A phenylalanine next to a proline, in a loop beside an alanine-rich helix, marked the site on the target, a DUF4326 domain-containing protein from Roseomonas. The binder was a nanobody, with both chains numbered sequentially here.

Target sequence: MTTTIHNLKREALRPGDVRIDRRTEFGNPFVLGRDGTRAEVIAQFEAAERARLADPKTGAARRAKVRAMHGRRLFCWCAPLPCHGNVYARLAAELVQAEGEAKP

Starting nanobody: QVQLQESGGGLVQAGGSLRLSCAASGFTLSEYFMGWYRQAPGKEREFVAWIASTGTELYADSVKGRFTISRDNAKNTVYLQMNSLKPEDTAVYYCARLDFGEYPNYFYWGQGTQVTVSS

A model of the two together, with the target as the first chain:
């Protein structure tokens, strides 16, 4: 089961697809130039998202939302360029793997 | 009502040090990402540093090793310790709360404090 990153400009949304662009809560708040290079912006995004997932008050709700992305098509304006969608794909897989270890 | 109040700016000679403070009211500072940005005359505002709710720190490459972000939860205050200051560090420095998670994401800005580094 694979999470894939898609471009809103190139493909139509289908039921079950997830938007991760800046018009949603899943957008990358860090800005190219102001906040650094593309790699630096993505690194900032990952550090921030991991901190949000670990938050003792709100982290459980955030983990559930990110976990639900696993295996779905994630839509932004950035693909095929590296972006925060790649971070979500990796984090979602980590969350599913952690849960799967409890099954007999 | 979110309020951010910067202080500690001023005039300093190159090589000197300053510590900026940002007192927060209306929210618990340690629950949010807090950052410092700066804007020199005629330039766009640029990232300096942030500290995550978990304590993770990130710095712009231009200030690494010279600037340190920190916070004091008891005083609801974030700091920027600036060492080895250069004329290029001259700017208005803004404290920010980086508010994420709900649409739309917002940055809340202070009014800024002037830092001037003379050669």
């Amino acid at each position: 089961m694979t999470t894939t990153i898609h471009n809103l400009k190139r493909e139509a949304l289908r039921p079950g697809d997830v938007r991760i662009d800046r018009r949603t809560e899943f957008g990358n708040p860090f800005v190219l130039g102001r906040d650094g290079t593309r790699a630096e912006v993505i690194a900032q995004f990952e550090a921030a998202e991991r901190a949000r997932l670990a938050d003792p008050k709100t982290g459980a709700a955030r983990r559930a939302k990110v976990r639900a992305m696993h295996g779905r098509r994630l839509f932004c304006w950035c693909a095929p360029l590296p972006c925060h969608g790649n971070v979500y794909a990796r984090l979602a897989a980590e969350l599913v793997q952690a849960e799967g270890e409890a099954k007999p | 009502q979110v309020q951010l109040q910067e202080s500690g700016g001023g005039l300093v000679q190159a090589g000197g040090s300053l510590r900026l403070s940002c007192a927060a009211s209306g929210f618990t500072l340690s629950e949010y990402f807090m950052g410092w940005y700066r804007q020199a005359p005629g330039k766009e505002r640029e990232f300096v540093a942030w500290i995550a709710s978990t304590g993770t720190e990130l710095y712009a490459d231009s200030v690494k090793g010279r600037f340190t972000i920190s916070r004091d939860n008891a005083k609801n205050t974030v700091y920027l310790q600036m060492n080895s200051l250069k004329p290029e560090d001259t700017a208005v420095y803004y404290c920010a709360r980086l508010d994420f998670g709900e649409y739309p994401n917002y940055f809340y800005w202070g009014q800024g404090t002037q830092v001037t580094v003379s050669s």

All structures and binding outcomes were computed predictions, and none was measured. At the start, the nanobody met the target through its three binding loops (CDR1 to CDR3) and part of its framework. Each trial made two mutations in the parent sequence, meaning the best nanobody so far.

Trial 1 combined Leu98Trp and Phe107Tyr in CDR3. Leu98 had no steady partner, while Phe107 lay against target Arg34. The variant was predicted to bind far worse, and no reliable complex emerged. The bulky tryptophan may not have fitted, though the two effects could not be separated.

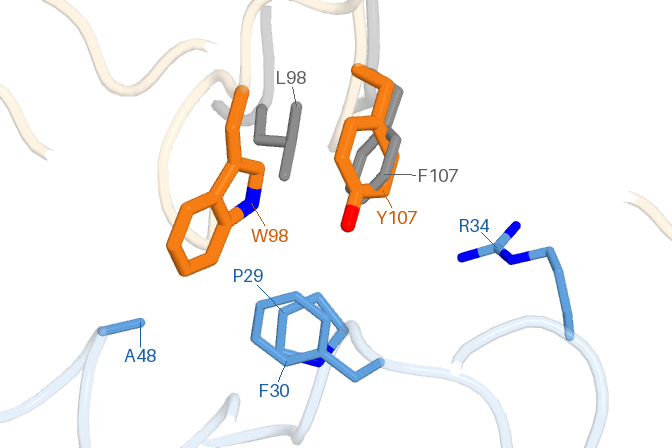
Leu98Trp and Phe107Tyr, with old side chains gray, new ones orange, and target Pro29, Phe30, Arg34 and Ala48 blue. Only one of the repeated predictions is pictured each time, with dashes for its possible hydrogen bonds; a bond that most other predictions lack is treated as absent in the text.

Trial 2 made Ala52Ser and Leu58Asn in CDR2. Ala52 grazed Ala51 of the target helix, and Leu58 rested on its Gln44 and Ala47. The pair was predicted to be advantageous and entered the parent sequence. Ser52 still grazed Ala51, while Asn58 only brushed Gln44. Reduced contact did not explain the gain, although a polar residue may have suited a partly exposed position.

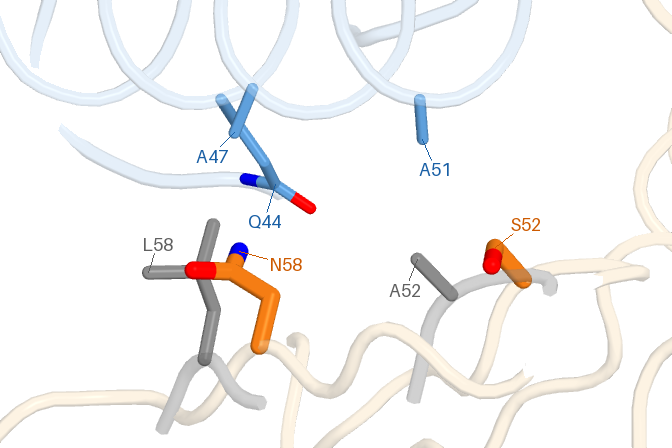
Ala52Ser and Leu58Asn beside target Gln44, Ala47 and Ala51.

Trial 3 introduced Phe33Gln in CDR1 and Trp50Asn in CDR2. Phe33 leaned on target Ala48 and Arg52. Trp50 covered target Phe30, Gln44, Ala47 and Ala48 and hydrogen-bonded to Gln44. Much worse binding was predicted, with no dependable placement. Alanines leave a helix face open to broad rings, and smaller amides probably covered it poorly.

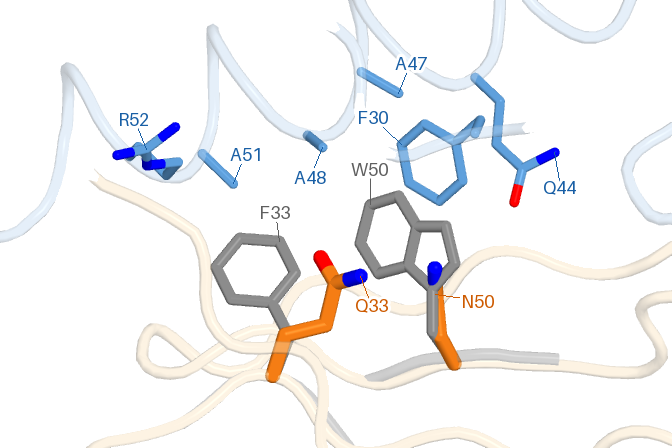
Phe33Gln and Trp50Asn, laid onto the parent's pose, with target Phe30, Gln44, Ala48 and Arg52.

In trial 4, Phe33Tyr added a hydroxyl to the ring against target Ala48 and Arg52, and Gly101Tyr enlarged a CDR3 residue that skimmed target Thr24 and Glu25. This was predicted to be severely damaging, leaving the binding geometry uncertain. Either burial of the hydroxyl or crowding at the glycine could have been responsible.

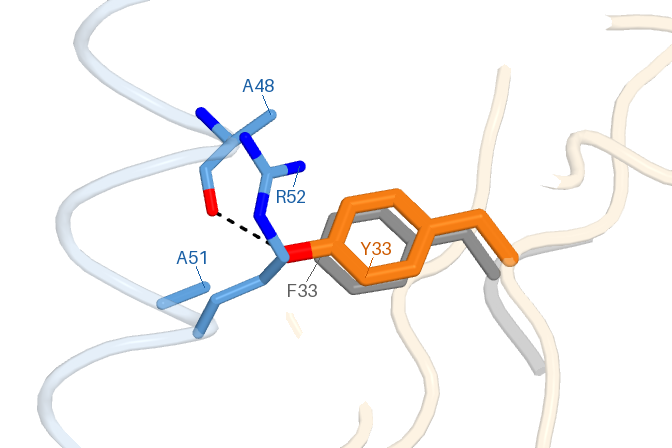
Phe33Tyr with target Ala48, Ala51 and Arg52.

Trial 5 paired Thr56Trp with Phe100Gln. Thr56 in CDR2 scarcely reached target Ala51, whereas Phe100 in CDR3 spanned the target's loop (Pro29, Phe30) and helix (Ala48, Arg52). The variant was predicted to bind much worse and could not be placed with confidence. Losing a nonpolar bridge between loop and helix was a plausible cause, although the added tryptophan may have contributed.

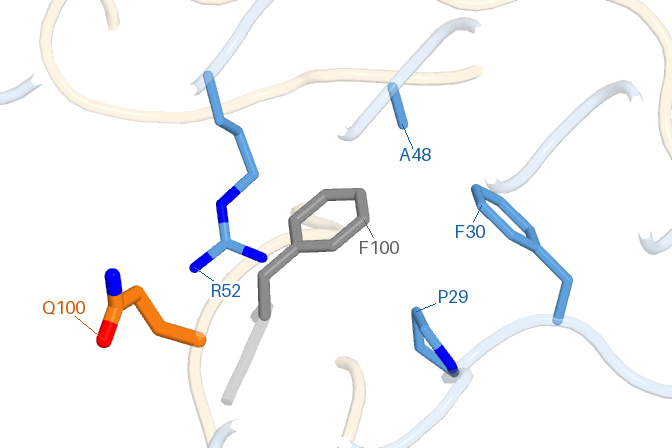
Phe100Gln, superimposed on the parent's pose, among target Pro29, Phe30, Ala48 and Arg52.

Trial 6 restored an alanine with Ser52Ala and added Glu57Thr, also in CDR2. Ser52 lightly touched target Ala51, and Glu57 had no lasting contact. Better binding was predicted, and both mutations were kept. Ala52 made the same light touch and Thr57 found no steady partner, so the contacts left the gain unexplained.

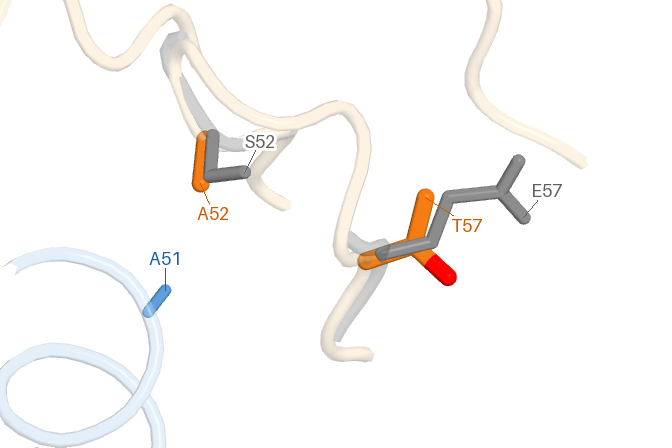
Ser52Ala and Glu57Thr, shown with target Ala51.

Trial 7 made Phe33Ser and Phe100Val. Both rings pressed on target Ala48 and Arg52, and Phe100 also met target Pro29 and Phe30. The pair was predicted to be highly damaging, and no trustworthy arrangement was found. Valine is nonpolar but short, and presumably neither it nor serine could fill the space of a ring.

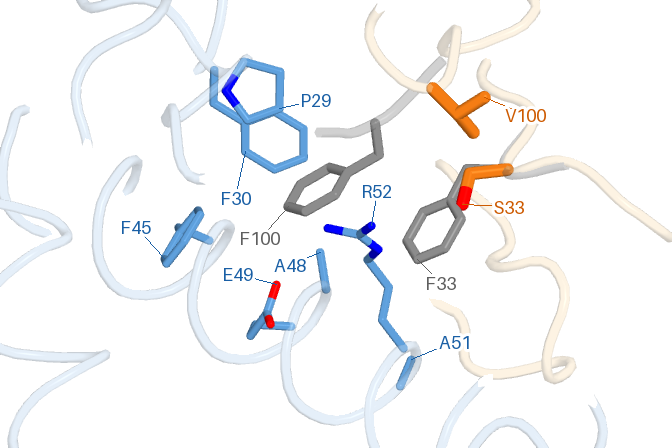
Phe33Ser and Phe100Val, laid onto the parent's pose, near target Pro29, Phe30, Ala48 and Arg52.

Trial 8 brought Thr56Glu and Glu102Ser. Thr56 grazed target Ala51, while Glu102 in CDR3 had no regular partner. This variant was predicted to bind better and became the parent sequence. Glu56 brushed target Ala47 and Ala51, and Ser102 made no steady contact. Relocating a negative charge may have helped, but no new salt bridge supported that idea.

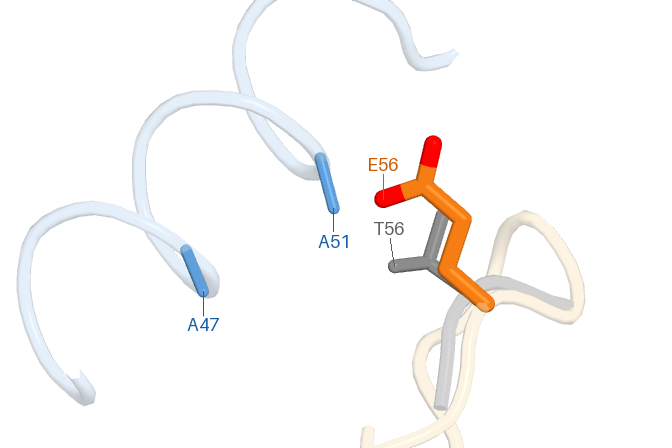
Thr56Glu beside target Ala47 and Ala51.

In trial 9, Phe33Asp replaced the ring on target Ala48 and Arg52, and Gly101His replaced the glycine near target Thr24 and Glu25. The prediction was for far worse binding, without a credible complex. A nearby arginine may not have repaid the cost of burying aspartate against alanine, and histidine may have strained CDR3.

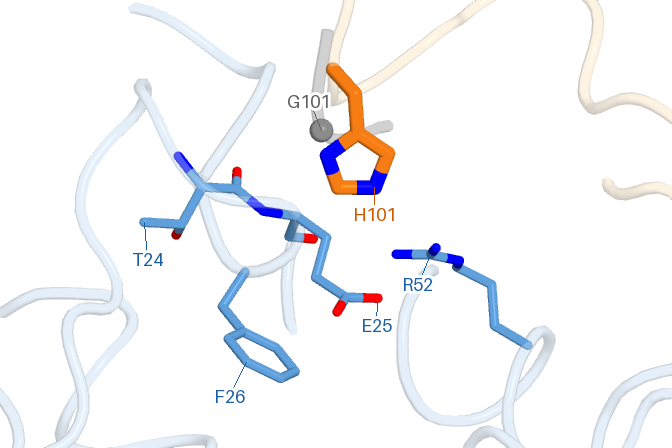
Gly101His, overlaid on the parent's pose, with target Thr24, Glu25, Phe26 and Arg52.

Trial 10 combined Asn58Thr and Tyr106Asp. Asn58 just reached target Gln44. Tyr106 in CDR3 lay against target Arg22 and Pro29 and hydrogen-bonded to the Arg22 backbone. These mutations were predicted to be very damaging, and the new contacts could not be assigned. Aspartate probably lacked both the reach and the flat surface of tyrosine.

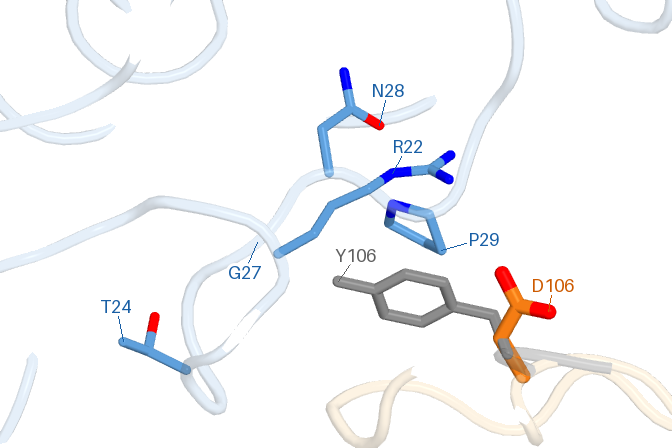
Tyr106Asp by target Arg22, Thr24, Gly27, Asn28 and Pro29.

Trial 11 tested Thr54Tyr, at a CDR2 residue resting on target Asp55, with Tyr106Leu, at the ring on target Arg22 and Pro29. The nanobody was predicted to bind far worse, in no well-defined orientation. Leucine had no hydroxyl to offer the target backbone, and Tyr54 might have crowded Asp55.

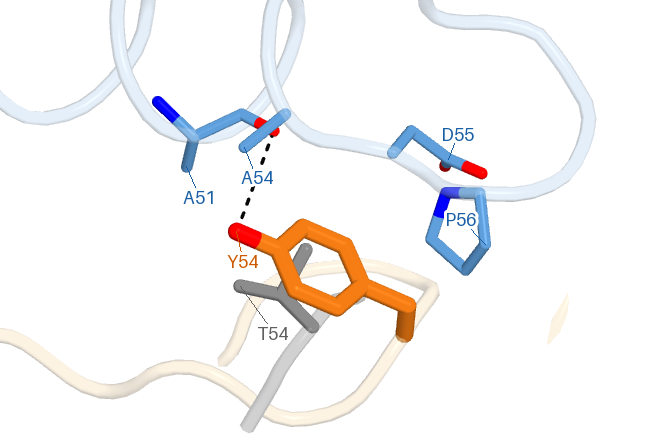
Thr54Tyr near target Ala51, Ala54, Asp55 and Pro56.

Trial 12 made Trp50Gln and Tyr103Ala. Trp50 covered target Phe30, Ala47 and Ala48 and bonded to Gln44, while Tyr103 in CDR3 lay along target Arg22 and Arg23. The change was predicted to be severely damaging and gave no reliable structure. Glutamine can still donate a hydrogen bond, so lost aromatic surface at either position seemed the likelier cause.

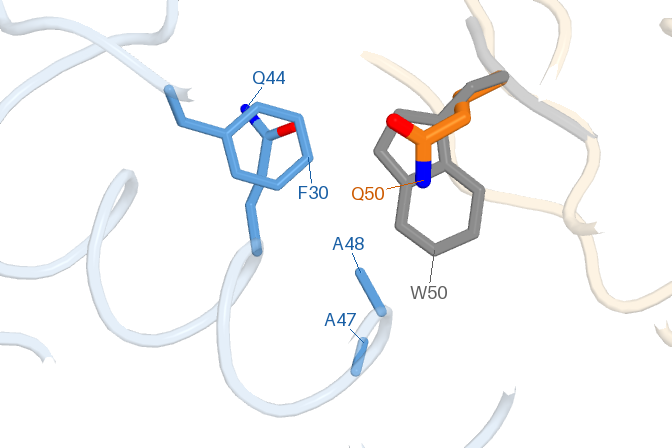
Trp50Gln, laid onto the parent's pose, with target Phe30, Gln44, Ala47 and Ala48.

Trial 13 paired Ala52Gly, at the light contact with target Ala51, with Phe100Tyr, at the ring amid target Pro29, Phe30, Ala48 and Arg52. Predicted binding was much worse, and the placement was doubtful. There may have been no room for a hydroxyl, or glycine may have loosened CDR2.

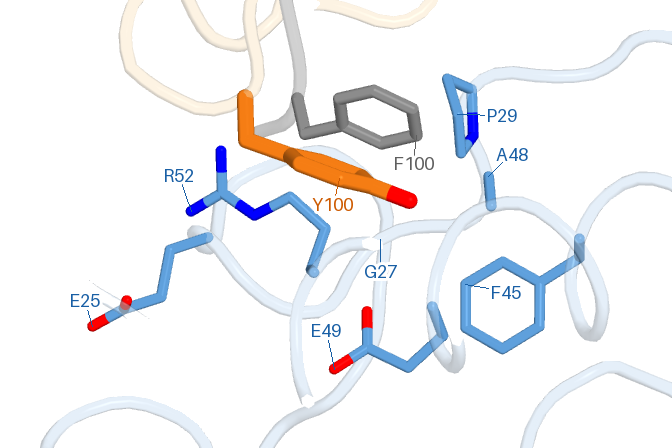
Phe100Tyr among target Pro29, Phe45, Ala48, Glu49 and Arg52.

Trial 14 introduced Ser53Phe and Glu56Asp in CDR2. Ser53 hydrogen-bonded to target Asp55, and Glu56 skimmed target Ala47 and Ala51. The variant was predicted to bind far worse. Phe53 now lay against target Arg52 and Asp56 against Ala51, but the serine's hydrogen bond was gone. Extra packing apparently did not offset losing that bond or pressing a charge onto alanine.

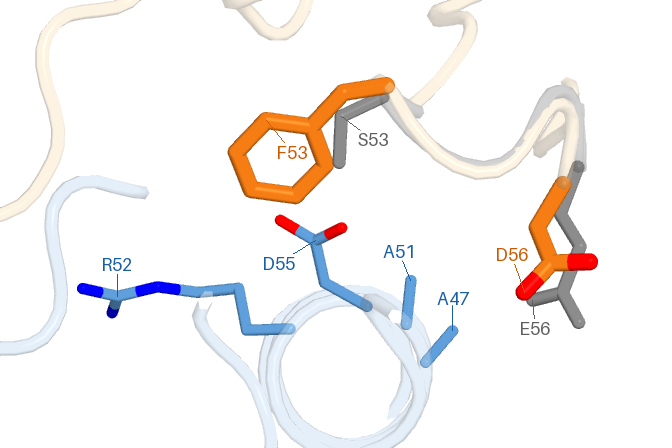
Ser53Phe and Glu56Asp with target Ala47, Ala51, Arg52 and Asp55.

Trial 15 changed two neighbours with Tyr106Asn and Phe107Tyr. Tyr106 held target Arg22 and Pro29, and Phe107 met target Arg34. The pair was predicted to be damaging. Tyr107 stayed on Arg34, but Asn106 had no steady partner, and binder Leu98 lost the contact it had by then formed with target Phe30. This pointed to position 106 as the likelier cause.

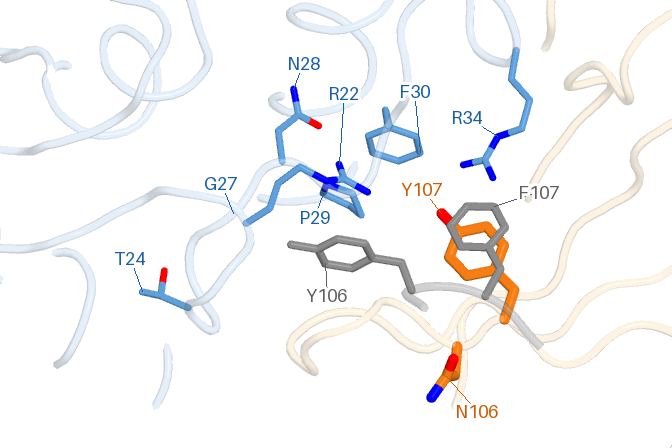
Tyr106Asn and Phe107Tyr beside target Arg22, Pro29, Phe30 and Arg34.

In trial 16, Leu98Glu altered the residue against target Phe30, and Tyr106Trp enlarged the ring on target Arg22 and Pro29. Far worse binding was predicted, with no convincing fit. A carboxylate probably suited the phenyl ring poorly, and tryptophan may not have reproduced the tyrosine's hydrogen bond.

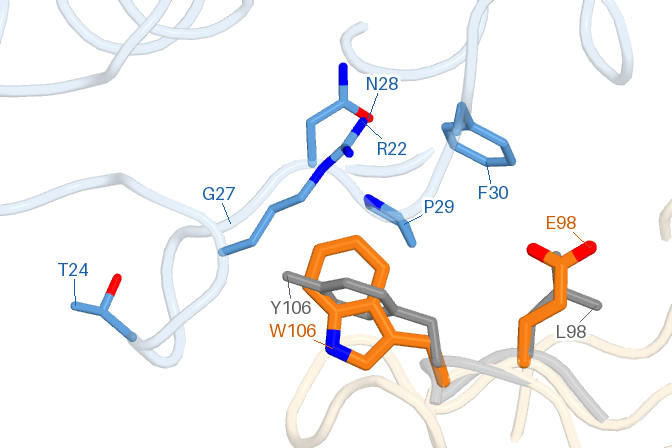
Leu98Glu and Tyr106Trp, overlaid on the parent's pose, with target Arg22, Pro29 and Phe30.

Trial 17 combined Glu56Lys, reversing the charge near target Ala47 and Ala51, with Phe107His, at the ring on target Arg34. Together they were predicted to be strongly damaging. Lys56 kept no steady contact, and His107 only grazed target Pro29 and Arg34. Weaker packing by the smaller ring, or added positive charge near an arginine-rich site, could have accounted for this.

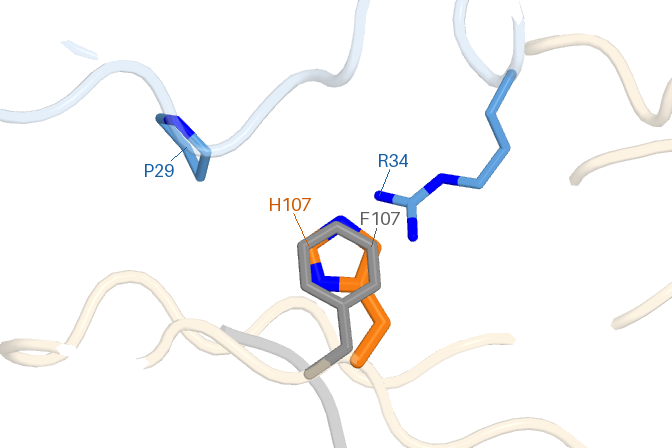
Phe107His with target Pro29 and Arg34.

The best design overall came from trial 8. It carried Thr56Glu, Glu57Thr, Leu58Asn and Glu102Ser, had a confidently modelled interface, and was predicted to bind far better than the start.

Final nanobody: QVQLQESGGGLVQAGGSLRLSCAASGFTLSEYFMGWYRQAPGKEREFVAWIASTGETNYADSVKGRFTISRDNAKNTVYLQMNSLKPEDTAVYYCARLDFGSYPNYFYWGQGTQVTVSS

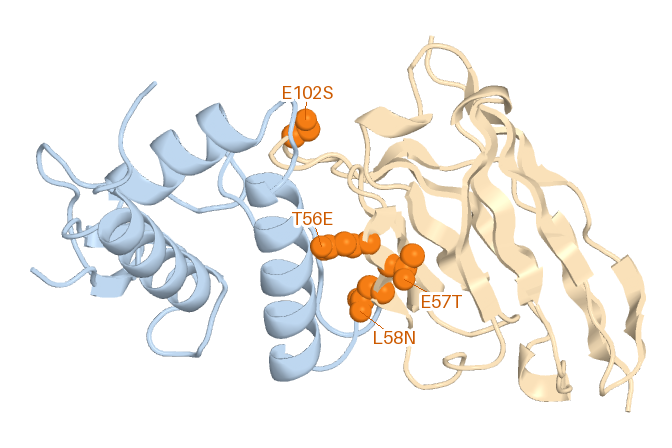
The final complex, with the target pale blue, the binder pale orange and side chains that differ from the start as orange spheres.

The predictions favored an aromatic core on the binder, with Phe33, Trp50 and Phe100 covering the target's helix face and its Pro29 and Phe30, helped by nonpolar Leu98. Around that core, Tyr103, Tyr106 and Phe107 lay against the target's loop arginines, while small, polar Ser53 and Thr54 met target Asp55. Framework Tyr37, Glu44 and Phe47 hydrogen-bonded to the target loop at Arg34 and Asp35 but were never varied.

Predicted gains came at the margins, with glutamate at binder position 56 and neutral polar residues at 57, 58 and 102, although paired mutations left individual contributions uncertain. With the same caution, the predictions argued against shrinking the contacting rings, adding hydroxyls at 33 or 100, placing charge in the core or lysine at 56, and adding bulk at 53, 54, 98 or 101.